Side-chain swaps in a minibinder against a DUF7718 domain-containing protein

The target is a bacterial DUF7718 domain-containing protein.

Target sequence: MTEKQYLILLDIDARKRHWHSTEARKVTKFVVQLEVRTGGTWKEVIRYDCAHDYAHKDCYDINGQCRKINLYIDYGAALTLADDDINENWEIYKEKFLKGEFP

Starting binder sequence: QLPTGALSFRITPSEYARLSEAVQDAFYGSGAVTSPRLAREKDEDGFVTERVFFRDRDGNLFELYTEYLEADVQ

Predicted structure:
Amino acid sequence: MTEKQYLILLDIDARKRHWHSTEARKVTKFVVQLEVRTGGTWKEVIRYDCAHDYAHKDCYDINGQCRKINLYIDYGAALTLADDDINENWEIYKEKFLKGEFP
Amino acid sequence: QLPTGALSFRITPSEYARLSEAVQDAFYGSGAVTSPRLAREKDEDGFVTERVFFRDRDGNLFELYTEYLEADVQ
């Protein structure tokens, strides 16, 4: 089993967290997450992971309410999609979250 | 950035702990560095590489890294 962890500091109030493990050249577990700092703490805004043995995207509002979107793709594809989505859209997601909207 | 033009410095684990924190403080405080990225990778033998990438205000890419065997985990 190999593990990789990355923390990308996008701005003073925004960061992307990436974690995955690989076994036999397949992704076995992953988390890719956009976090935003507000009110003195870091909040989850978008989280991609494989909890419950399938890939999904969780979107949070500022009150911690969650919308879950099931992804019908393998974990390697989900990892790539998650990285690309957050890299391209993190500013928009942060702006919506801080306005009290779902990202 | 791309590896071309990157300056890379191998440092001890103790230096890495202090300097990686200093890079983050420089980003949050003065903005003297931009786009810091922290990475930790562990292979199947327990060999660990930790890296911090950052850019100066002119966009030059720097890397500080350390390597060690995670002795108490194997």

All structures here, and all verdicts on whether a swap strengthens, weakens or preserves binding, are computed rather than measured.

1. The binder's T49, in strand 3, makes no lasting contact with the target. In which direction does T49S push predicted binding? Nowhere; it stays about level. Serine also makes no lasting contact, so the lost methyl group probably matters little to the interface. The starting design remains the baseline, the best design so far.

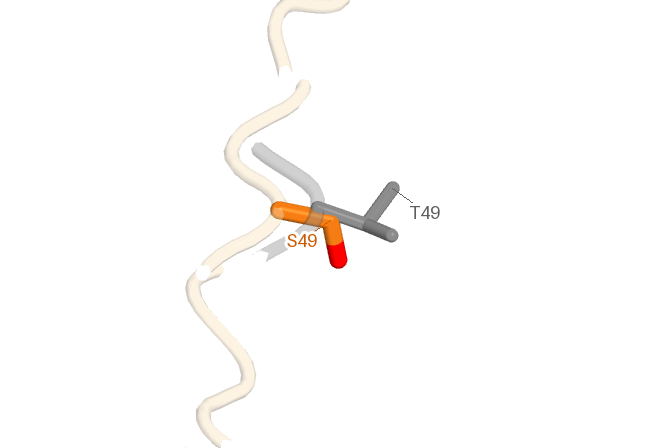
Close-up of T49S, with the old side chain gray and the new one orange; target residues, blue in other close-ups, are too distant to be drawn. Throughout, dashed lines are the polar contacts of just the one model drawn; the text follows the consensus of the predictions, so the two can differ.

2. In helix 1, the binder's Y28 rests against the target's L9 and I12. Indicate whether Y28D is expected to raise, lower or preserve binding. It lowers it sharply, and the design has no reliable placement on the target. Aspartate is short and charged, likely a poor substitute for a ring covering nonpolar side chains.

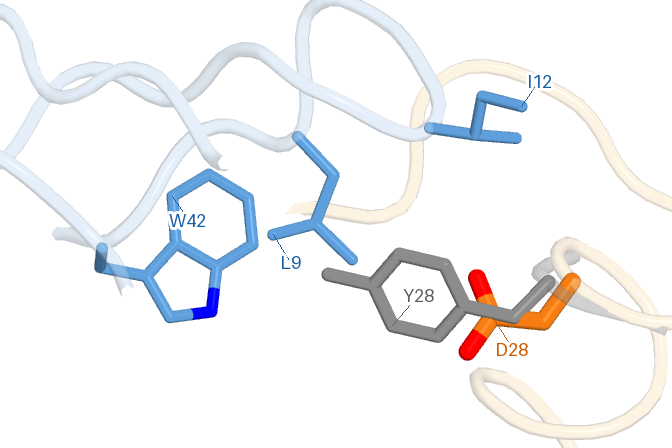
Y28D laid onto the baseline's pose, with target residues L9, I12 and W42.

3. Y28E puts glutamate in place of the same ring over the target's L9 and I12. Is this design predicted to bind more strongly? No, it appears to bind far more weakly. Again no dependable bound arrangement emerges. The extra methylene apparently does little to offset a charge beside a greasy patch.

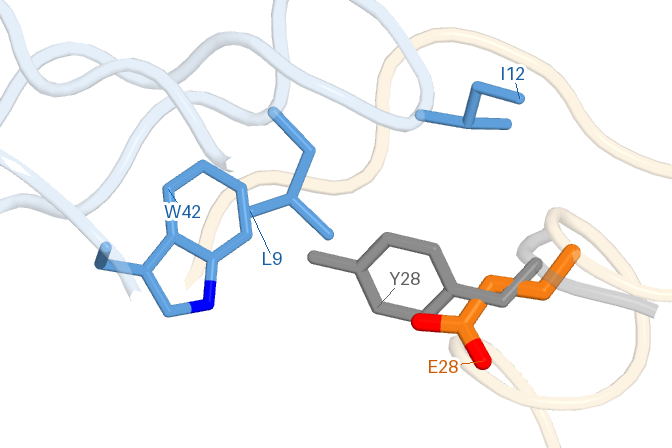
Y28E superimposed on the baseline's pose, beside target residues L9, I12 and W42.

4. Y28L exchanges the tyrosine against the target's L9 and I12 for leucine. In which direction does it push modelled binding? Downward, though less steeply than the acidic swaps. The binder's placement is uncertain here too. Nonpolar character alone seems insufficient, and the patch may need the breadth of a ring. Y28 stays.

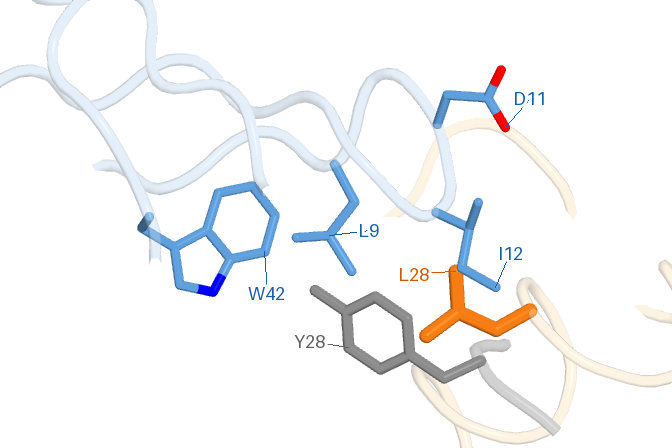
Y28L with target residues L9, D11, I12 and W42.

5. The binder's L38, in strand 2, pairs with the target's L7 through backbone hydrogen bonding. Indicate whether L38Y raises, lowers or preserves predicted binding. It roughly preserves it. Tyrosine keeps the pairing and reaches the target's L9, while the target's Y6 gains contact with binder Q1 and loses its hydrogen bond to binder E41. These changes may be minor or may cancel, and the baseline keeps L38.

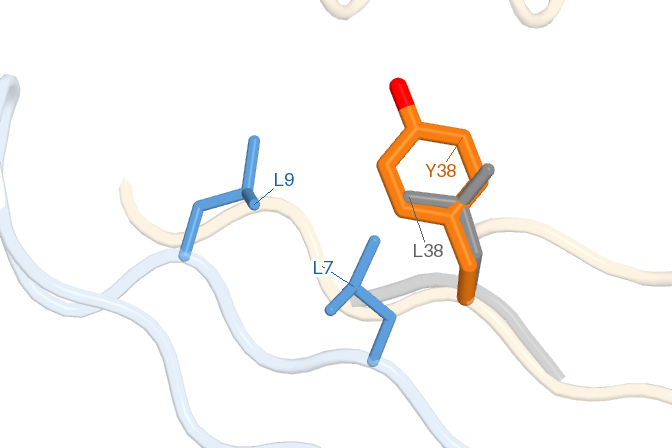
L38Y with target residues L7 and L9.

6. F27, in the binder's helix 1, lies against the target's L9, D11 and I12. Is the F27Y design predicted to bind more strongly? No, it appears to bind more weakly, with no trustworthy docked position. The only addition is a hydroxyl, which may crowd the site or be costly to remove from water.

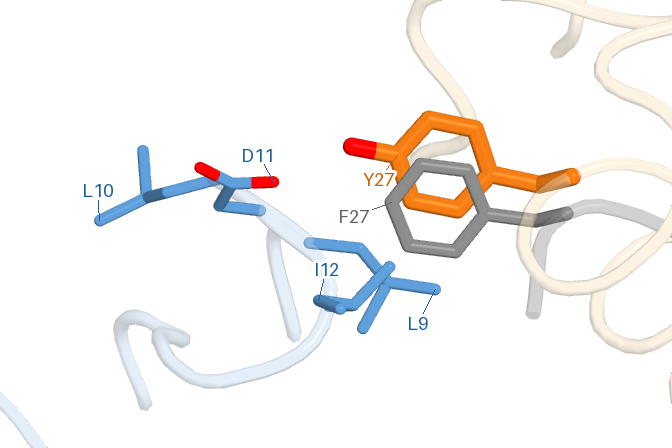
F27Y with target residues L9, L10, D11 and I12.

7. The binder's D43, in strand 2, only grazes the target's M1 and T2. In which direction does D43T push computed binding? Downward. Threonine grazes the same residues. Binder E44 gains a hydrogen bond to the backbone of target M1, and binder E41 loses its bond to target Y6. L38Y loses that bond at no clear cost, so the contacts do not explain the drop.

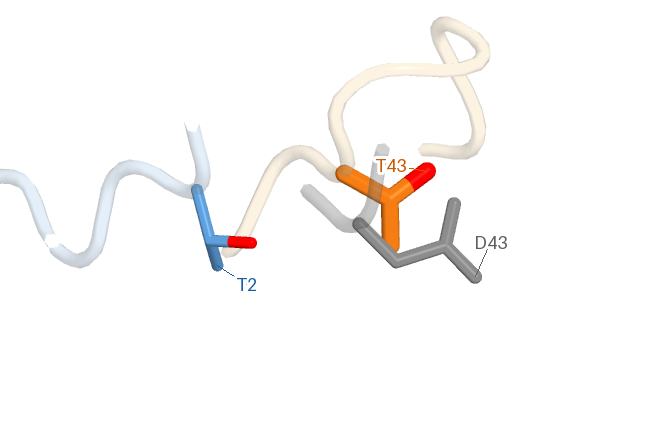
D43T beside target residue T2.

8. In strand 2, the binder's P36 touches the target's L9 and forms a backbone hydrogen bond with it. Indicate whether P36V is predicted to raise, lower or preserve binding. It raises it greatly, and this design becomes the baseline. Valine makes the same contacts, so they alone do not account for the gain. Its beta-branched side chain favors an extended backbone, whereas proline tends to disrupt strands, so it may steady the pairing while fitting snugly against L9.

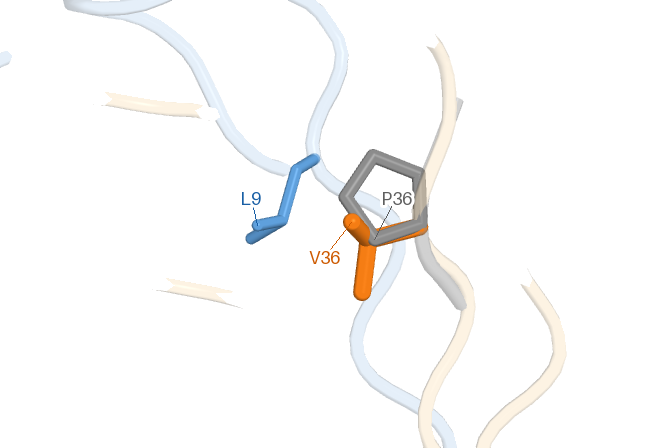
P36V beside target residue L9.

9. Farther along strand 2, the binder's R40 pairs with the backbone of the target's Q5. Is the R40T design predicted to bind more strongly? No, it appears to bind more weakly. The pairing survives, and binder E44 gains a hydrogen bond to the backbone of target M1, so the contacts offer no clear cause. Threonine suits strands, but may be too short to cover the neighboring target surface.

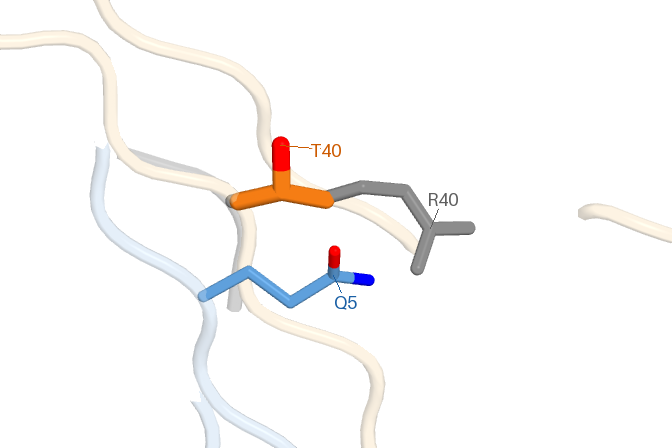
R40T beside target residue Q5.

10. The baseline's V36 meets the target's L9 with both backbone and side chain. In which direction does V36A push predicted binding? Downward. Alanine retains those interactions, but the binder's L38 no longer nestles against the target's L7. A smaller side chain with less preference for strands plausibly loosens this stretch.

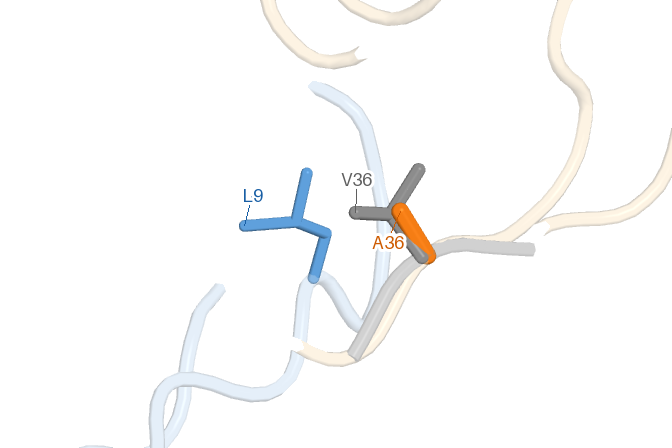
V36A beside target residue L9.

11. V36L places leucine where the binder's valine pairs with and leans on the target's L9. Indicate whether this raises, lowers or preserves modelled binding. It lowers it greatly, leaving no convincing bound arrangement. Leucine is larger and branches farther from the backbone. Taken with proline and alanine, this suggests that valine's size and shape matter more than greasiness alone. V36 stays.

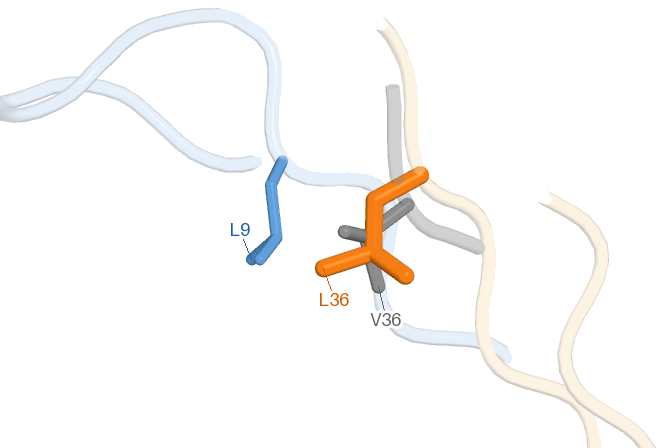
V36L beside target residue L9.

12. In the current baseline, F27 of helix 1 contacts the target's L9 and D11. Is the F27E design predicted to bind more strongly? No, it appears to bind far more weakly, and it cannot be placed on the target with confidence. Glutamate probably both uncovers the nonpolar L9 and repels the acidic D11.

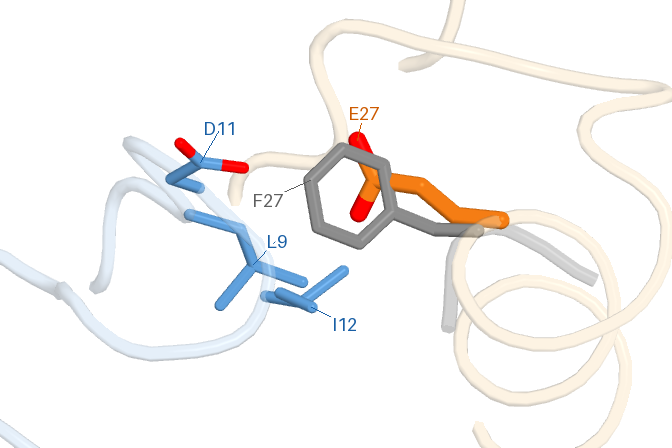
F27E laid onto the baseline's pose, with target residues L9, D11 and I12.

13. R40Y puts tyrosine in place of the strand 2 arginine whose backbone bonds to the target's Q5. In which direction does it push computed binding? Upward, and the swap joins P36V in the baseline. Tyrosine keeps the backbone bond and also lays its side chain against Q5. A broad ring likely covers the adjacent strand better than flexible arginine or short threonine.

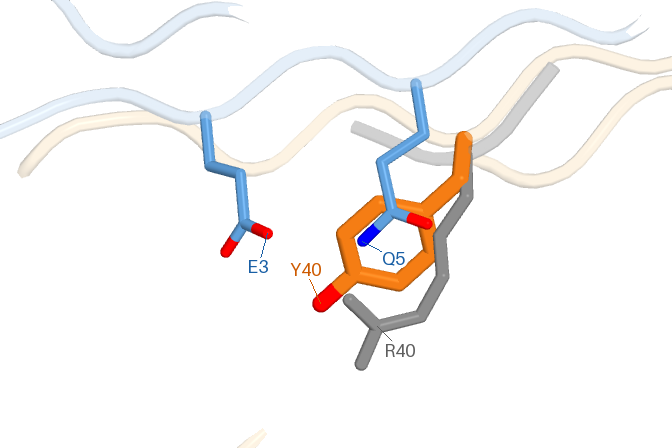
R40Y with target residues E3 and Q5.

14. The binder's K42, in strand 2, pairs with the backbone of the target's E3, lies against that residue and forms a salt bridge with it. Indicate whether K42H is expected to raise, lower or preserve binding. It lowers it. Histidine keeps only the backbone bond, and binder E41 loses its hydrogen bond to target Y6. Being shorter and mostly uncharged, histidine is probably a poorer partner for E3, and K42 stays.

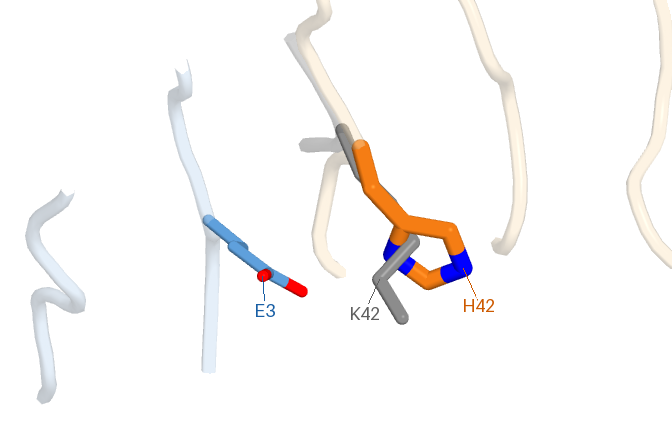
K42H beside target residue E3.

15. R37, in the binder's strand 2, sits against the target's I8. Is the R37L design predicted to bind more strongly? Yes, it appears to, and it becomes the baseline. Leucine keeps the contact with I8, and the binder's loop residue L2 now meets the target's Y6. A wholly nonpolar side chain likely suits isoleucine better than one with a charged tip.

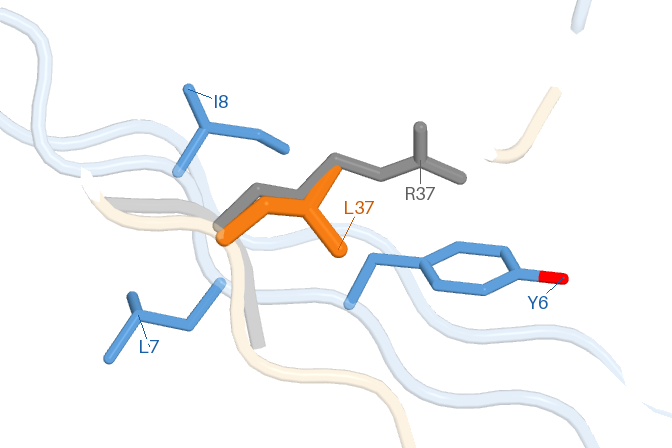
R37L with target residues Y6, L7 and I8.

16. In the loop after strand 2, the binder's E44 touches the target's M1 and T2. In which direction does E44D push predicted binding? Nowhere; it more or less stays put. The shorter acid gives up that packing for a hydrogen bond to the backbone of M1, apparently an even trade. The baseline keeps E44.

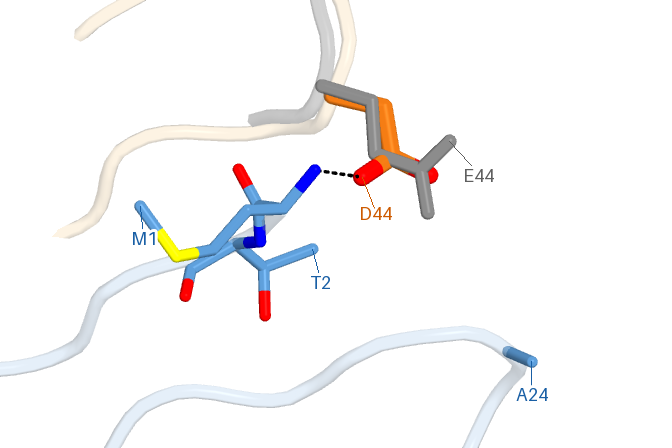
E44D with target residues M1, T2 and A24.

17. F27S substitutes serine for the helix 1 ring that meets the target's L9 and D11. Indicate whether it raises, lowers or preserves computed binding. It lowers it. Serine only brushes L9, although binder Q1 picks up contact with target Y6. The small polar side chain presumably leaves bare the surface that phenylalanine covers.

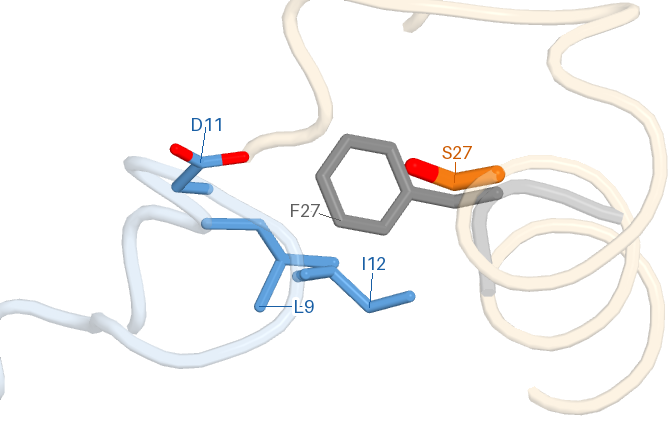
F27S with target residues L9, D11 and I12.

18. D43H replaces the strand 2 aspartate that skims the target's M1 and T2. Is this design predicted to bind more strongly? No, it appears comparable, and the baseline is unchanged. Histidine's contact is just as faint. The target's E3 loses its packing with binder Y40 and K42, along with the K42 salt bridge. The contacts do not explain why this costs so little, which cautions against blaming the K42H result on the salt bridge alone.

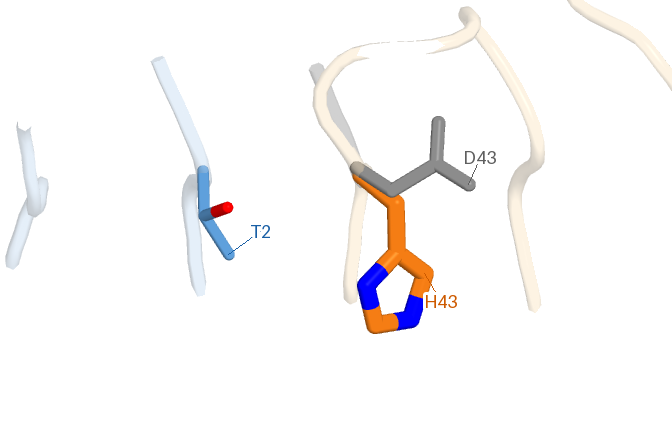
D43H beside target residue T2.

The best design overall carries P36V, R37L and R40Y. It is predicted to bind far better than the starting design, and its interface is modelled with confidence.

Final binder sequence: QLPTGALSFRITPSEYARLSEAVQDAFYGSGAVTSVLLAYEKDEDGFVTERVFFRDRDGNLFELYTEYLEADVQ

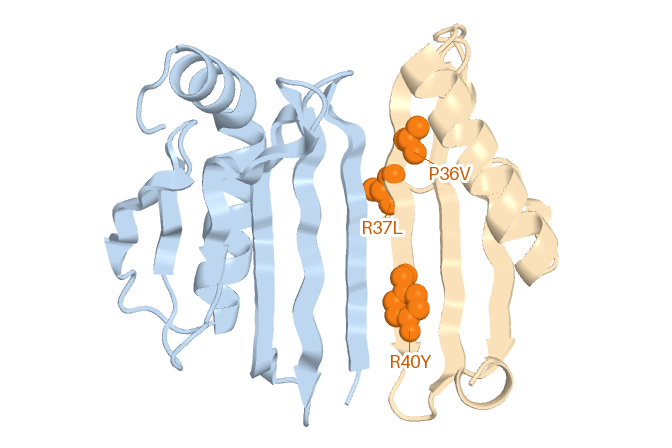
The whole final complex, with the target pale blue, the binder pale orange and the side chains changed by P36V, R37L and R40Y as orange spheres.

The predictions favor a binder whose strand 2 runs antiparallel to the target's N-terminal strand, with binder positions 36, 38, 40 and 42 hydrogen bonding to the backbones of target L9, L7, Q5 and E3. Along that binder strand they prefer compact, beta-branched valine at 36, nonpolar leucine at 37 against target I8, tyrosine at 40 over target Q5 and E3, and lysine over histidine at 42. In helix 1 they favor aromatic rings, with F27 against target L9 and D11, and Y28 against target L9, I12 and W42.

Predicted binding changes little with tyrosine at binder position 38, histidine at 43, aspartate at 44 or serine at 49. It suffers most from acidic side chains at 27 or 28 and from leucine or proline at 36. The predictions also advise against tyrosine or serine at 27, leucine at 28, alanine at 36, and threonine at 40 or 43.